The target is a GDSL-type esterase/lipase family protein from Flavobacterium sp., possibly a single domain of it. Its binding site spans helices and loops, mixing aromatic side chains with polar and charged ones. All structures and binding outcomes described here are computed predictions, not assay measurements.

Target sequence: MSGFQNIVLFGDSITQFWSNYDPDFFESNNLINKGISGQTTSQMLDRFDNDVIKLQPKTVVILAGINDIAENNGPIAIDAVLHNVHIMVEKALQYKIEVLLCSLLPANRFYWNPKIQPASKVLELNSLLKNYANTNALIFVDFFTAMVDTSNGLLHNYGTDGVHPNLEGYLKMKSILDPYLKS

Starting design, a 91-residue minibinder: NSKAKNDLTPGQRKKYEAAIEQLEEAEKQAAEGDQEEFRAILAFLRNMLMELKVNGHEDQQKLFKKKLKGLIENLDEEDAEEVKEIMKPVL

The two are predicted to dock like this:
């Protein structure tokens, strides 16, 4: 059995781009980036064994759901999104992997699917994720509260396309996540 | 004989096709003087190029850069320079 003590960041483009903006954060903390742009929670679940379980990390950081709300793979009920997250979390726990469950970042528009108005669904999913984490004594990492504007969108100084952080956004996310990685 | 490296996933394809449409929208917003929306669309386009780059989609990256050059040629000097500045990290 591998003795790796790495931390896997598991997610979509927001996770994928993070190491491009801040490679030193990943190197100095032994973080393995397993973000794949555009993926829904169903697609993430399909690769969870290969990208997380087989690596046997100490910790997995899960940030997922925005592409489900964007309907990248068609419409999906919020309860089904939550169910996919539950399956990934339960699998990690079965293998003694610590789970840091992240909120979605704020978003109130998608330039690639402008018919979707995501803000209420982001709020709903975050509430359900937080309740799930609390009920199951999981650590919940709240990016949303520190990064939201008055319109439930991403603060402009953290990113201007409405979804993806810029460098300042990633530095804010690091400041929030980093204390949990040292525990 | 295809030169494509990897096919786009459905989600990546949706974003790529939307980015192509947003090039025209960026030109419209610049012409209408909505600089905040213009810059927001440019940030989306920059992030699309970053996605293509990090995932090794070289043919789509090249085609998108060609279309972006077309956008630049249609803008006035000030807006064209802003596109170049915003896109600089991914070019």
């Amino acid at each position: 059995m591998s003795g790796f003590q790495n931390i896997v960041l598991f997610g979509d483009s927001i996770t994928q781009f993070w190491s491009n903006y801040d490679p030193d954060f990943f190197e100095s903390n032994n973080l393995i980036n397993k973000g794949i742009s555009g993926q829904t929670t169903s697609q993430m679940l399909d690769r969870f064994d290969n990208d997380v379980i087989k690596l046997q990390p100490k910790t997995v950081v899960i940030l997922a759901g925005i592409n489900d709300i964007a309907e990248n793979n068609g419409p999906i009920a919020i309860d089904a999104v939550l169910h996919n997250v539950h399956i990934m979390v339960e699998k990690a726990l079965q293998y003694k992997i610590e789970v840091l469950l992240c909120s979605l970042l704020p978003a109130n528009r998608f330039y690639w699917n402008p018919k979707i108005q995501p803000a209420s669904k982001v709020l709903e999913l975050n509430s359900l994720l937080k309740n799930y984490a609390n009920t199951n004594a999981l650590i919940f990492v709240d990016f949303f509260t520190a990064m939201v504007d008055t319109s439930n969108g991403l603060l402009h100084n953290y990113g201007t396309d409405g979804v993806h952080p810029n460098l300042e956004g990633y530095l804010k996310m690091k400041s929030i996540l980093d204390p949990y990685l040292k525990s | 004989n295809s030169k494509a490296k990897n096919d786009l996933t459905p989600g990546q394809r949706k974003k790529y096709e939307a980015a192509i449409e947003q090039l025209e929208e960026a030109e419209k917003q610049a012409a209408e003087g909505d600089q905040e929306e213009f810059r927001a669309i440019l940030a989306f386009l920059r992030n699309m190029l970053m996605e293509l780059k990090v995932n090794g989609h070289e043919d789509q990256q090249k085609l998108f850069k060609k279309k972006l050059k077309g956008l630049i040629e249609n803008l006035d000097e000030e807006d064209a320079e802003e596109v170049k500045e915003i896109m600089k990290p991914v070019l």

Initially, Lys14, Lys15 and Ala18 in the binder's first helix lie against target Trp112. The second helix runs from target Arg109 and Tyr111, past Asp161 and His164, to Phe17 and Gln16. Each candidate is compared with its parent, the best design so far.

## Candidate 1: positions 9 and 54

Should the binder receive glutamate in place of Thr9 and asparagine in place of Val54, recognition of the target is predicted to improve. In the second helix, Val54 touches target Gln16 and Phe17; Asn54 stays against Gln16 and trades the Phe17 contact for a hydrogen bond to target Asn20. Binder Glu9, in a loop, only grazes target Gln43.

An amide plausibly suits this polar patch, although neither replacement is tested alone. Binder Gln22, Glu51 and Asn55 lose hydrogen bonds, yet both replacements are carried forward.

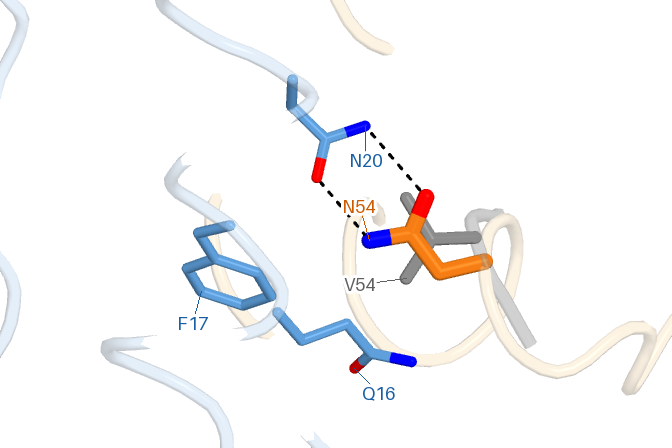
Asparagine (orange) in place of binder Val54 (gray), with target Gln16, Phe17 and Asn20 in blue. In every panel, a dashed line is a polar contact in that particular model; only those that persist from model to model count as bonds in the text.

## Candidate 2: position 14

The form of the binder with tyrosine in place of Lys14 is predicted to grip the target about as tightly as the parent. Both side chains reach from the first helix to target Trp112. Tyrosine gives up lysine's hydrogen bond to the backbone of target Glu71 and bonds to target Asn113, apparently an even exchange. The parent keeps Lys14.

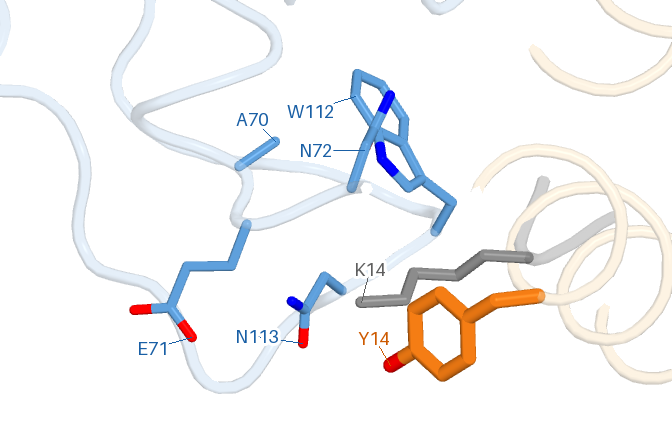
Tyrosine in place of binder Lys14, near target Glu71, Trp112 and Asn113.

## Candidate 3: positions 44 and 54

All told, the variant with tryptophan in place of Phe44 and valine in place of Asn54 is expected to bind far more weakly. In the second helix, Trp44 retains phenylalanine's contacts with target Tyr111 and Trp112 and also reaches Asp161. Val54 forfeits the hydrogen bond to target Asn20, while binder Met50 loses target Asn20 and Tyr21. The bulkier ring, the missing amide or both may be responsible, and neither replacement is kept.

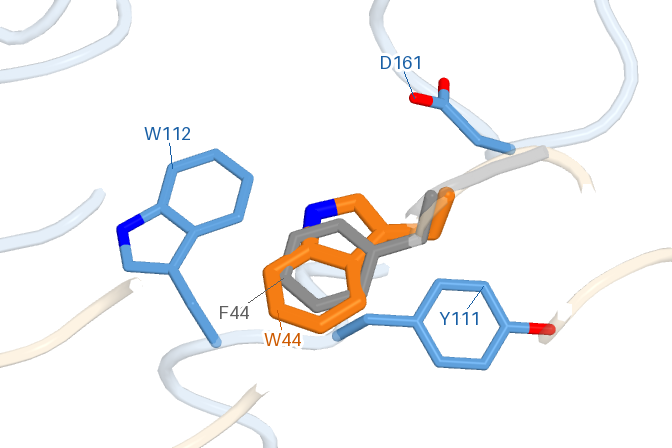
Tryptophan in place of binder Phe44, with target Tyr111, Trp112 and Asp161.

## Candidate 4: position 15

With glutamine in place of Lys15, predicted recognition continues essentially unaltered. Glutamine rests against target Trp112 from the first helix, as lysine does, suggesting that this contact needs no positive charge. Binder Glu9 gains a hydrogen bond to target Gln43 without evident benefit. The parent stands.

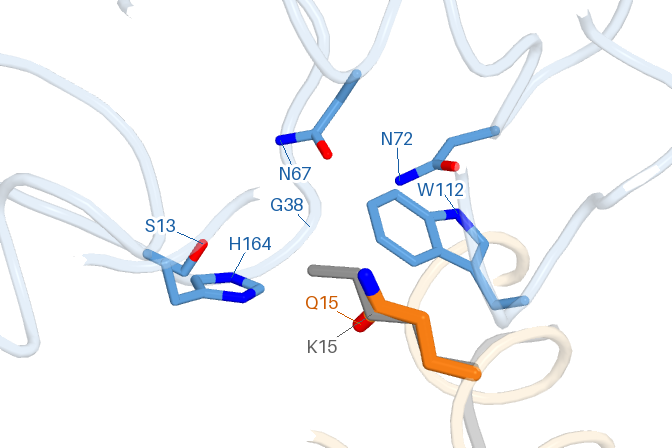
Glutamine in place of binder Lys15, near target Asn72, Trp112 and His164.

## Candidate 5: position 47

The form with tyrosine in place of Asn47 is modelled as gripping the target far less tightly. Asn47, in the second helix, touches target Phe17 and His164 and hydrogen-bonds to Asp161. Tyrosine keeps the ring contacts but bonds to the backbone of target Pro165 instead. The site probably prefers a short donor that meets the carboxylate, and Asn47 stays.

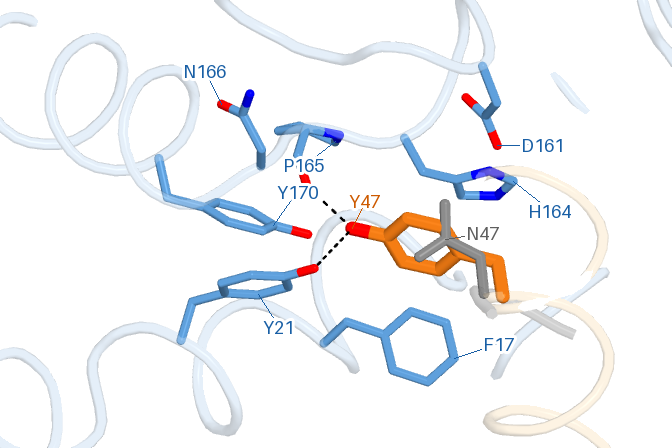
Tyrosine in place of binder Asn47, among target Phe17, Asp161, His164 and Pro165.

## Candidate 6: position 44

Overall, the variant with asparagine in place of Phe44 is predicted to bind far more weakly. Phenylalanine spans target Tyr111 and Trp112, whereas the smaller, polar asparagine reaches only Tyr111. Binder Glu37 also loses its salt bridge to target Arg109 and its hold on Tyr111. The phenyl ring thus appears to seat the second helix against this aromatic loop, and it is retained.

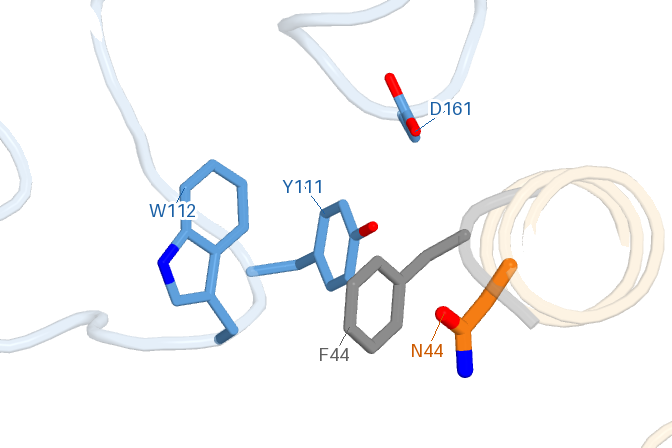
Asparagine in place of binder Phe44, with target Tyr111, Trp112 and Asp161.

## Candidate 7: positions 39 and 46

Should the second helix carry methionine in place of Arg39 and tryptophan in place of Arg46, recognition is expected to deteriorate sharply. Before and after, position 39 only brushes target Thr160, and position 46 target Tyr21, so the contacts do not explain the loss. Exchanging charged side chains for hydrophobic ones at the rim may affect the binder itself. Both replacements are dropped.

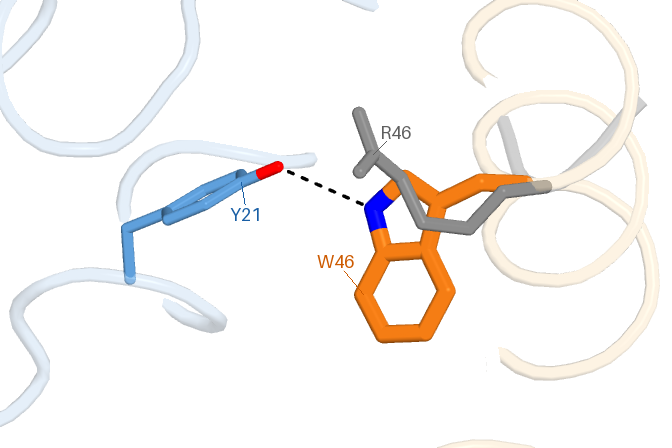
Tryptophan in place of binder Arg46, beside target Tyr21.

## Candidate 8: position 11

The form with methionine in place of Gly11 has about the same computed grip as the parent. Glycine, in the first helix, scarcely reaches target Asn72, while methionine settles against it. Elsewhere, binder Gln22 and Arg46 gain contacts, but Glu37, Ala40 and Ala43 lose some packing, so the shifts may cancel. Gly11 remains.

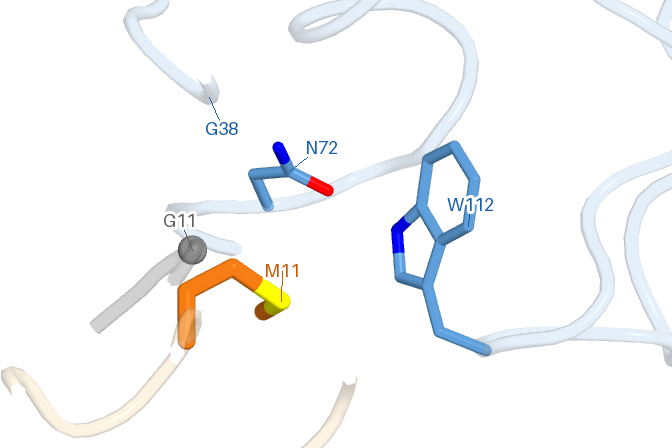
Methionine in place of binder Gly11, with target Gly38, Asn72 and Trp112.

## Candidate 9: position 47

On balance, the variant with leucine in place of Asn47 is predicted to bind far more weakly. Leucine is close to asparagine in size and touches target Phe17, Asp161 and His164, but its side chain cannot hydrogen-bond to Asp161. Tyrosine loses the same bond, strengthening the inference that this carboxylate needs a polar partner. The parent keeps Asn47.

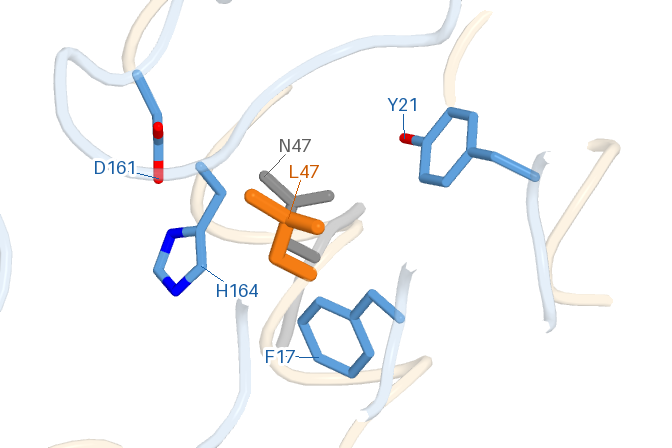
Leucine in place of binder Asn47, among target Phe17, Tyr21, Asp161 and His164.

## Candidate 10: positions 11 and 79

Given glutamate in place of both Gly11 and Asp79, recognition is predicted to deteriorate. Glu11 lies against target Asn72 and Asn73, where glycine makes little contact, and position 79, in the fourth helix, has no stable contact either way. Crowding a charge against the target loop without a hydrogen bond may be costly, but the replacements are not separated. Neither is adopted.

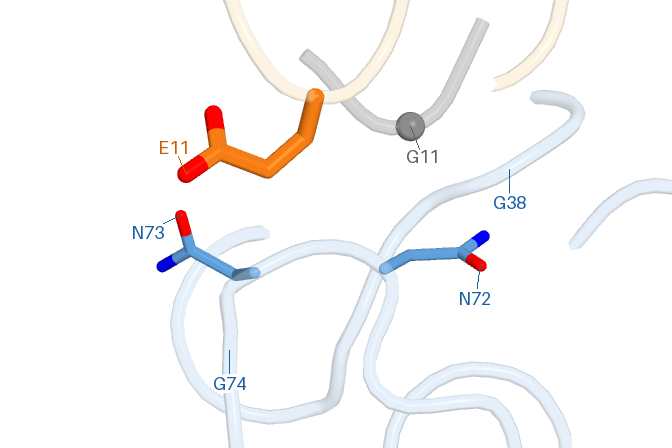
Glutamate in place of binder Gly11, near target Asn72, Asn73 and Gly74.

## Candidate 11: position 15

The form with histidine in place of Lys15 is predicted to grip the target more tightly. Histidine preserves the contact with target Trp112 and adds hydrogen bonds to it and to target Asn72, which binder Lys14 now also touches. Since lysine and glutamine merely lean on Trp112, the advantage plausibly comes from a rigid ring that combines packing with well-placed polar atoms. His15 is carried forward into the new parent.

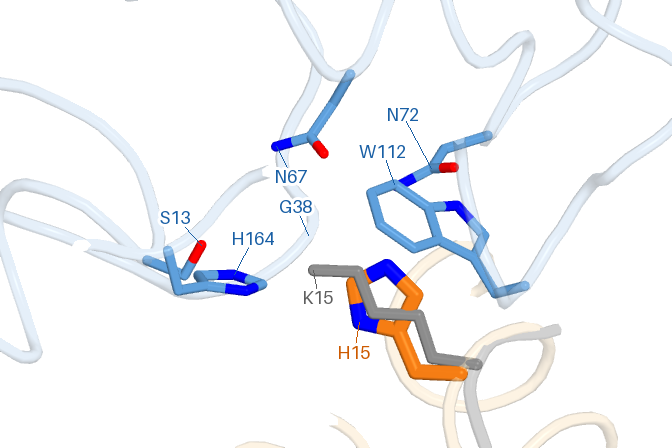
Histidine in place of binder Lys15, near target Asn72, Trp112 and His164.

## Candidate 12: position 46

All told, the variant with lysine in place of Arg46 is expected to bind much as the parent does. Lysine keeps the positive charge and hydrogen-bonds to target Tyr21, which arginine only skims. A bond at the rim may be worth little because water competes for it. Arg46 stays.

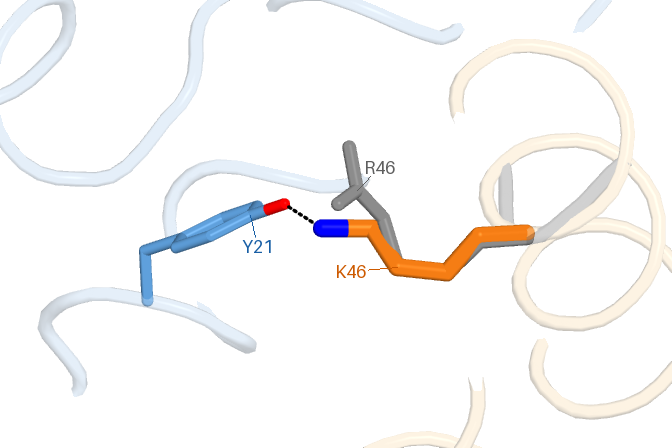
Lysine in place of binder Arg46, beside target Tyr21.

## Candidate 13: positions 52 and 64

Should the binder take alanine in place of Leu52 and leucine in place of Phe64, modelled recognition remains about the same. These positions, in the second and third helices, make no lasting target contact before or after, which may explain their tolerance of smaller side chains. Binder Glu9 gains contact with target Gln39, and binder His15 loses its bond to target Asn72. The parent is unchanged.

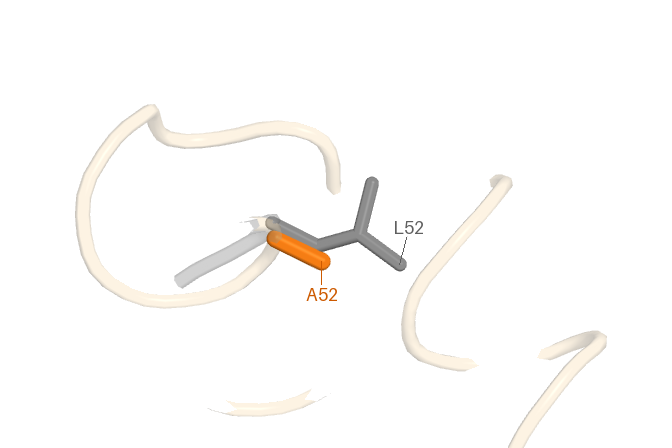
Alanine in place of binder Leu52, with no target residue near enough to show.

## Candidate 14: positions 22 and 32

The form with leucine in place of Gln22 and alanine in place of Glu32 is predicted to grip about as tightly as the parent. Both lie in the first helix. Leucine turns a glancing approach to target Tyr111 into nonpolar packing, while position 32 stays off the interface. Binder His15 again loses its bond to target Asn72, perhaps offsetting any gain. Neither replacement is kept.

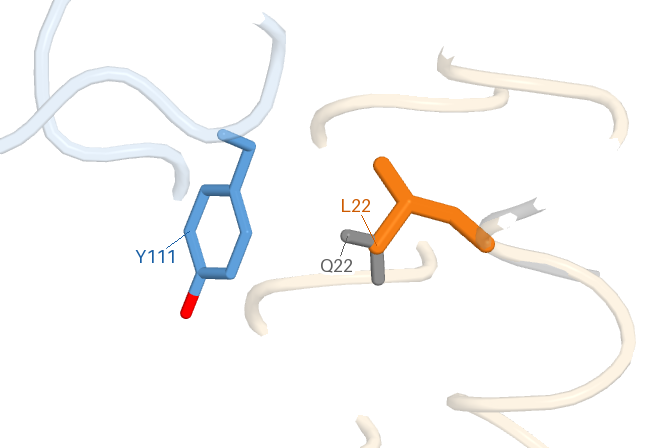
Leucine in place of binder Gln22, beside target Tyr111.

## Candidate 15: positions 39 and 54

Overall, the variant with glutamine in place of Arg39 and proline in place of Asn54 is computed to bind far more weakly. Position 39 still just grazes target Thr160. Pro54 loses asparagine's contacts with target Gln16 and Asn20, and binder Asn55 no longer bonds to Gln16. Proline lacks a backbone amide hydrogen and may distort the second helix, though the loss of Arg39, shared with candidate 7, could also contribute. Both replacements are discarded.

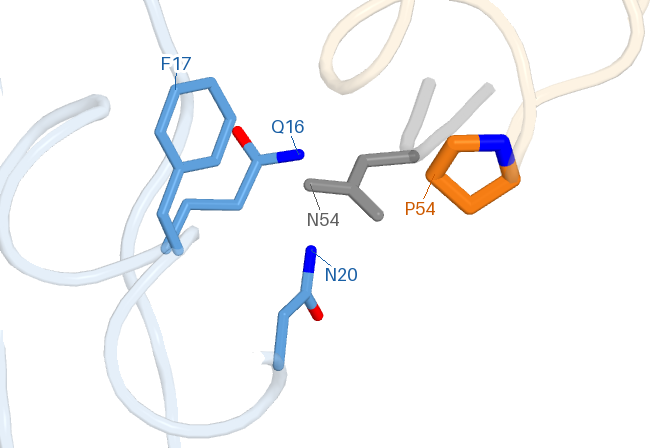
Proline in place of binder Asn54, with target Gln16, Phe17 and Asn20.

## Candidate 16: positions 18 and 43

With phenylalanine in place of Ala18 and glycine in place of Ala43, recognition is predicted to deteriorate greatly. In the parent, Ala18 in the first helix meets target Trp112, and Ala43 in the second meets target Thr160 and Asp161. The variant cannot be placed reliably on the target, so its contacts are unknown. Phenylalanine might crowd Trp112, and glycine might loosen its helix, but neither effect is isolated. The parent stands.

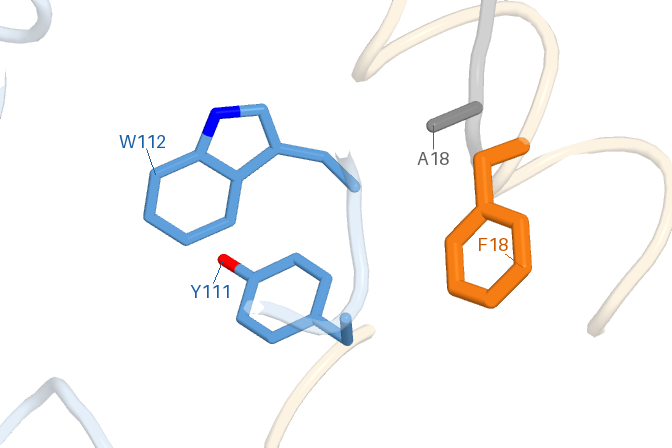
Phenylalanine in place of binder Ala18, with target Tyr111 and Trp112.

## The resulting design

The best design is candidate 11, with glutamate in place of Thr9, histidine in place of Lys15 and asparagine in place of Val54. It is predicted to bind more strongly than the starting design, through a confidently modelled interface.

Final sequence: NSKAKNDLEPGQRKHYEAAIEQLEEAEKQAAEGDQEEFRAILAFLRNMLMELKNNGHEDQQKLFKKKLKGLIENLDEEDAEEVKEIMKPVL

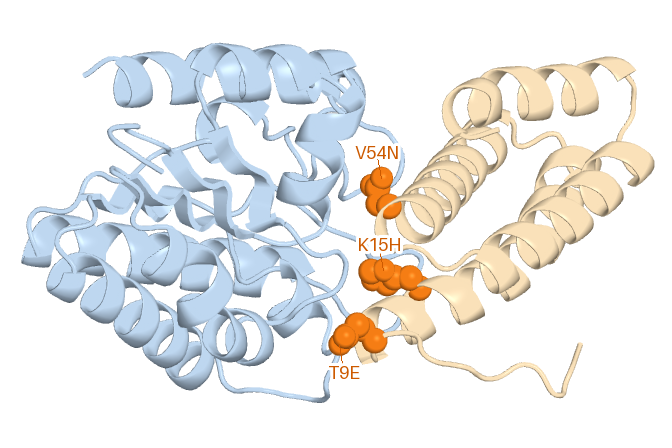
The final complex, with the target in pale blue, the binder in pale orange and side chains that differ from the start as orange spheres.

## What the target asks of a binder

The predictions favor surrounding target Tyr111 and Trp112 with a phenyl ring at binder position 44 and a hydrogen-bonding histidine at 15. Binder Ala18, Ala40 and Ile41 complete this packing, and Glu37 pairs with target Arg109. Along the second helix, they favor a short amide at 47 for target Asp161 and, less certainly, another at 54 for target Asn20, with binder Met50 and Glu51 covering target Phe17.

They disfavor leucine or tyrosine at binder position 47 and a small polar residue at 44. Paired replacements also cast doubt on tryptophan at 44, proline at 54, glutamate at 11, hydrophobic residues at 39 and 46, and bulk at 18 combined with glycine at 43. Extra contacts at binder positions 11, 14, 22 and 46 bring no predicted gain in the variants tried.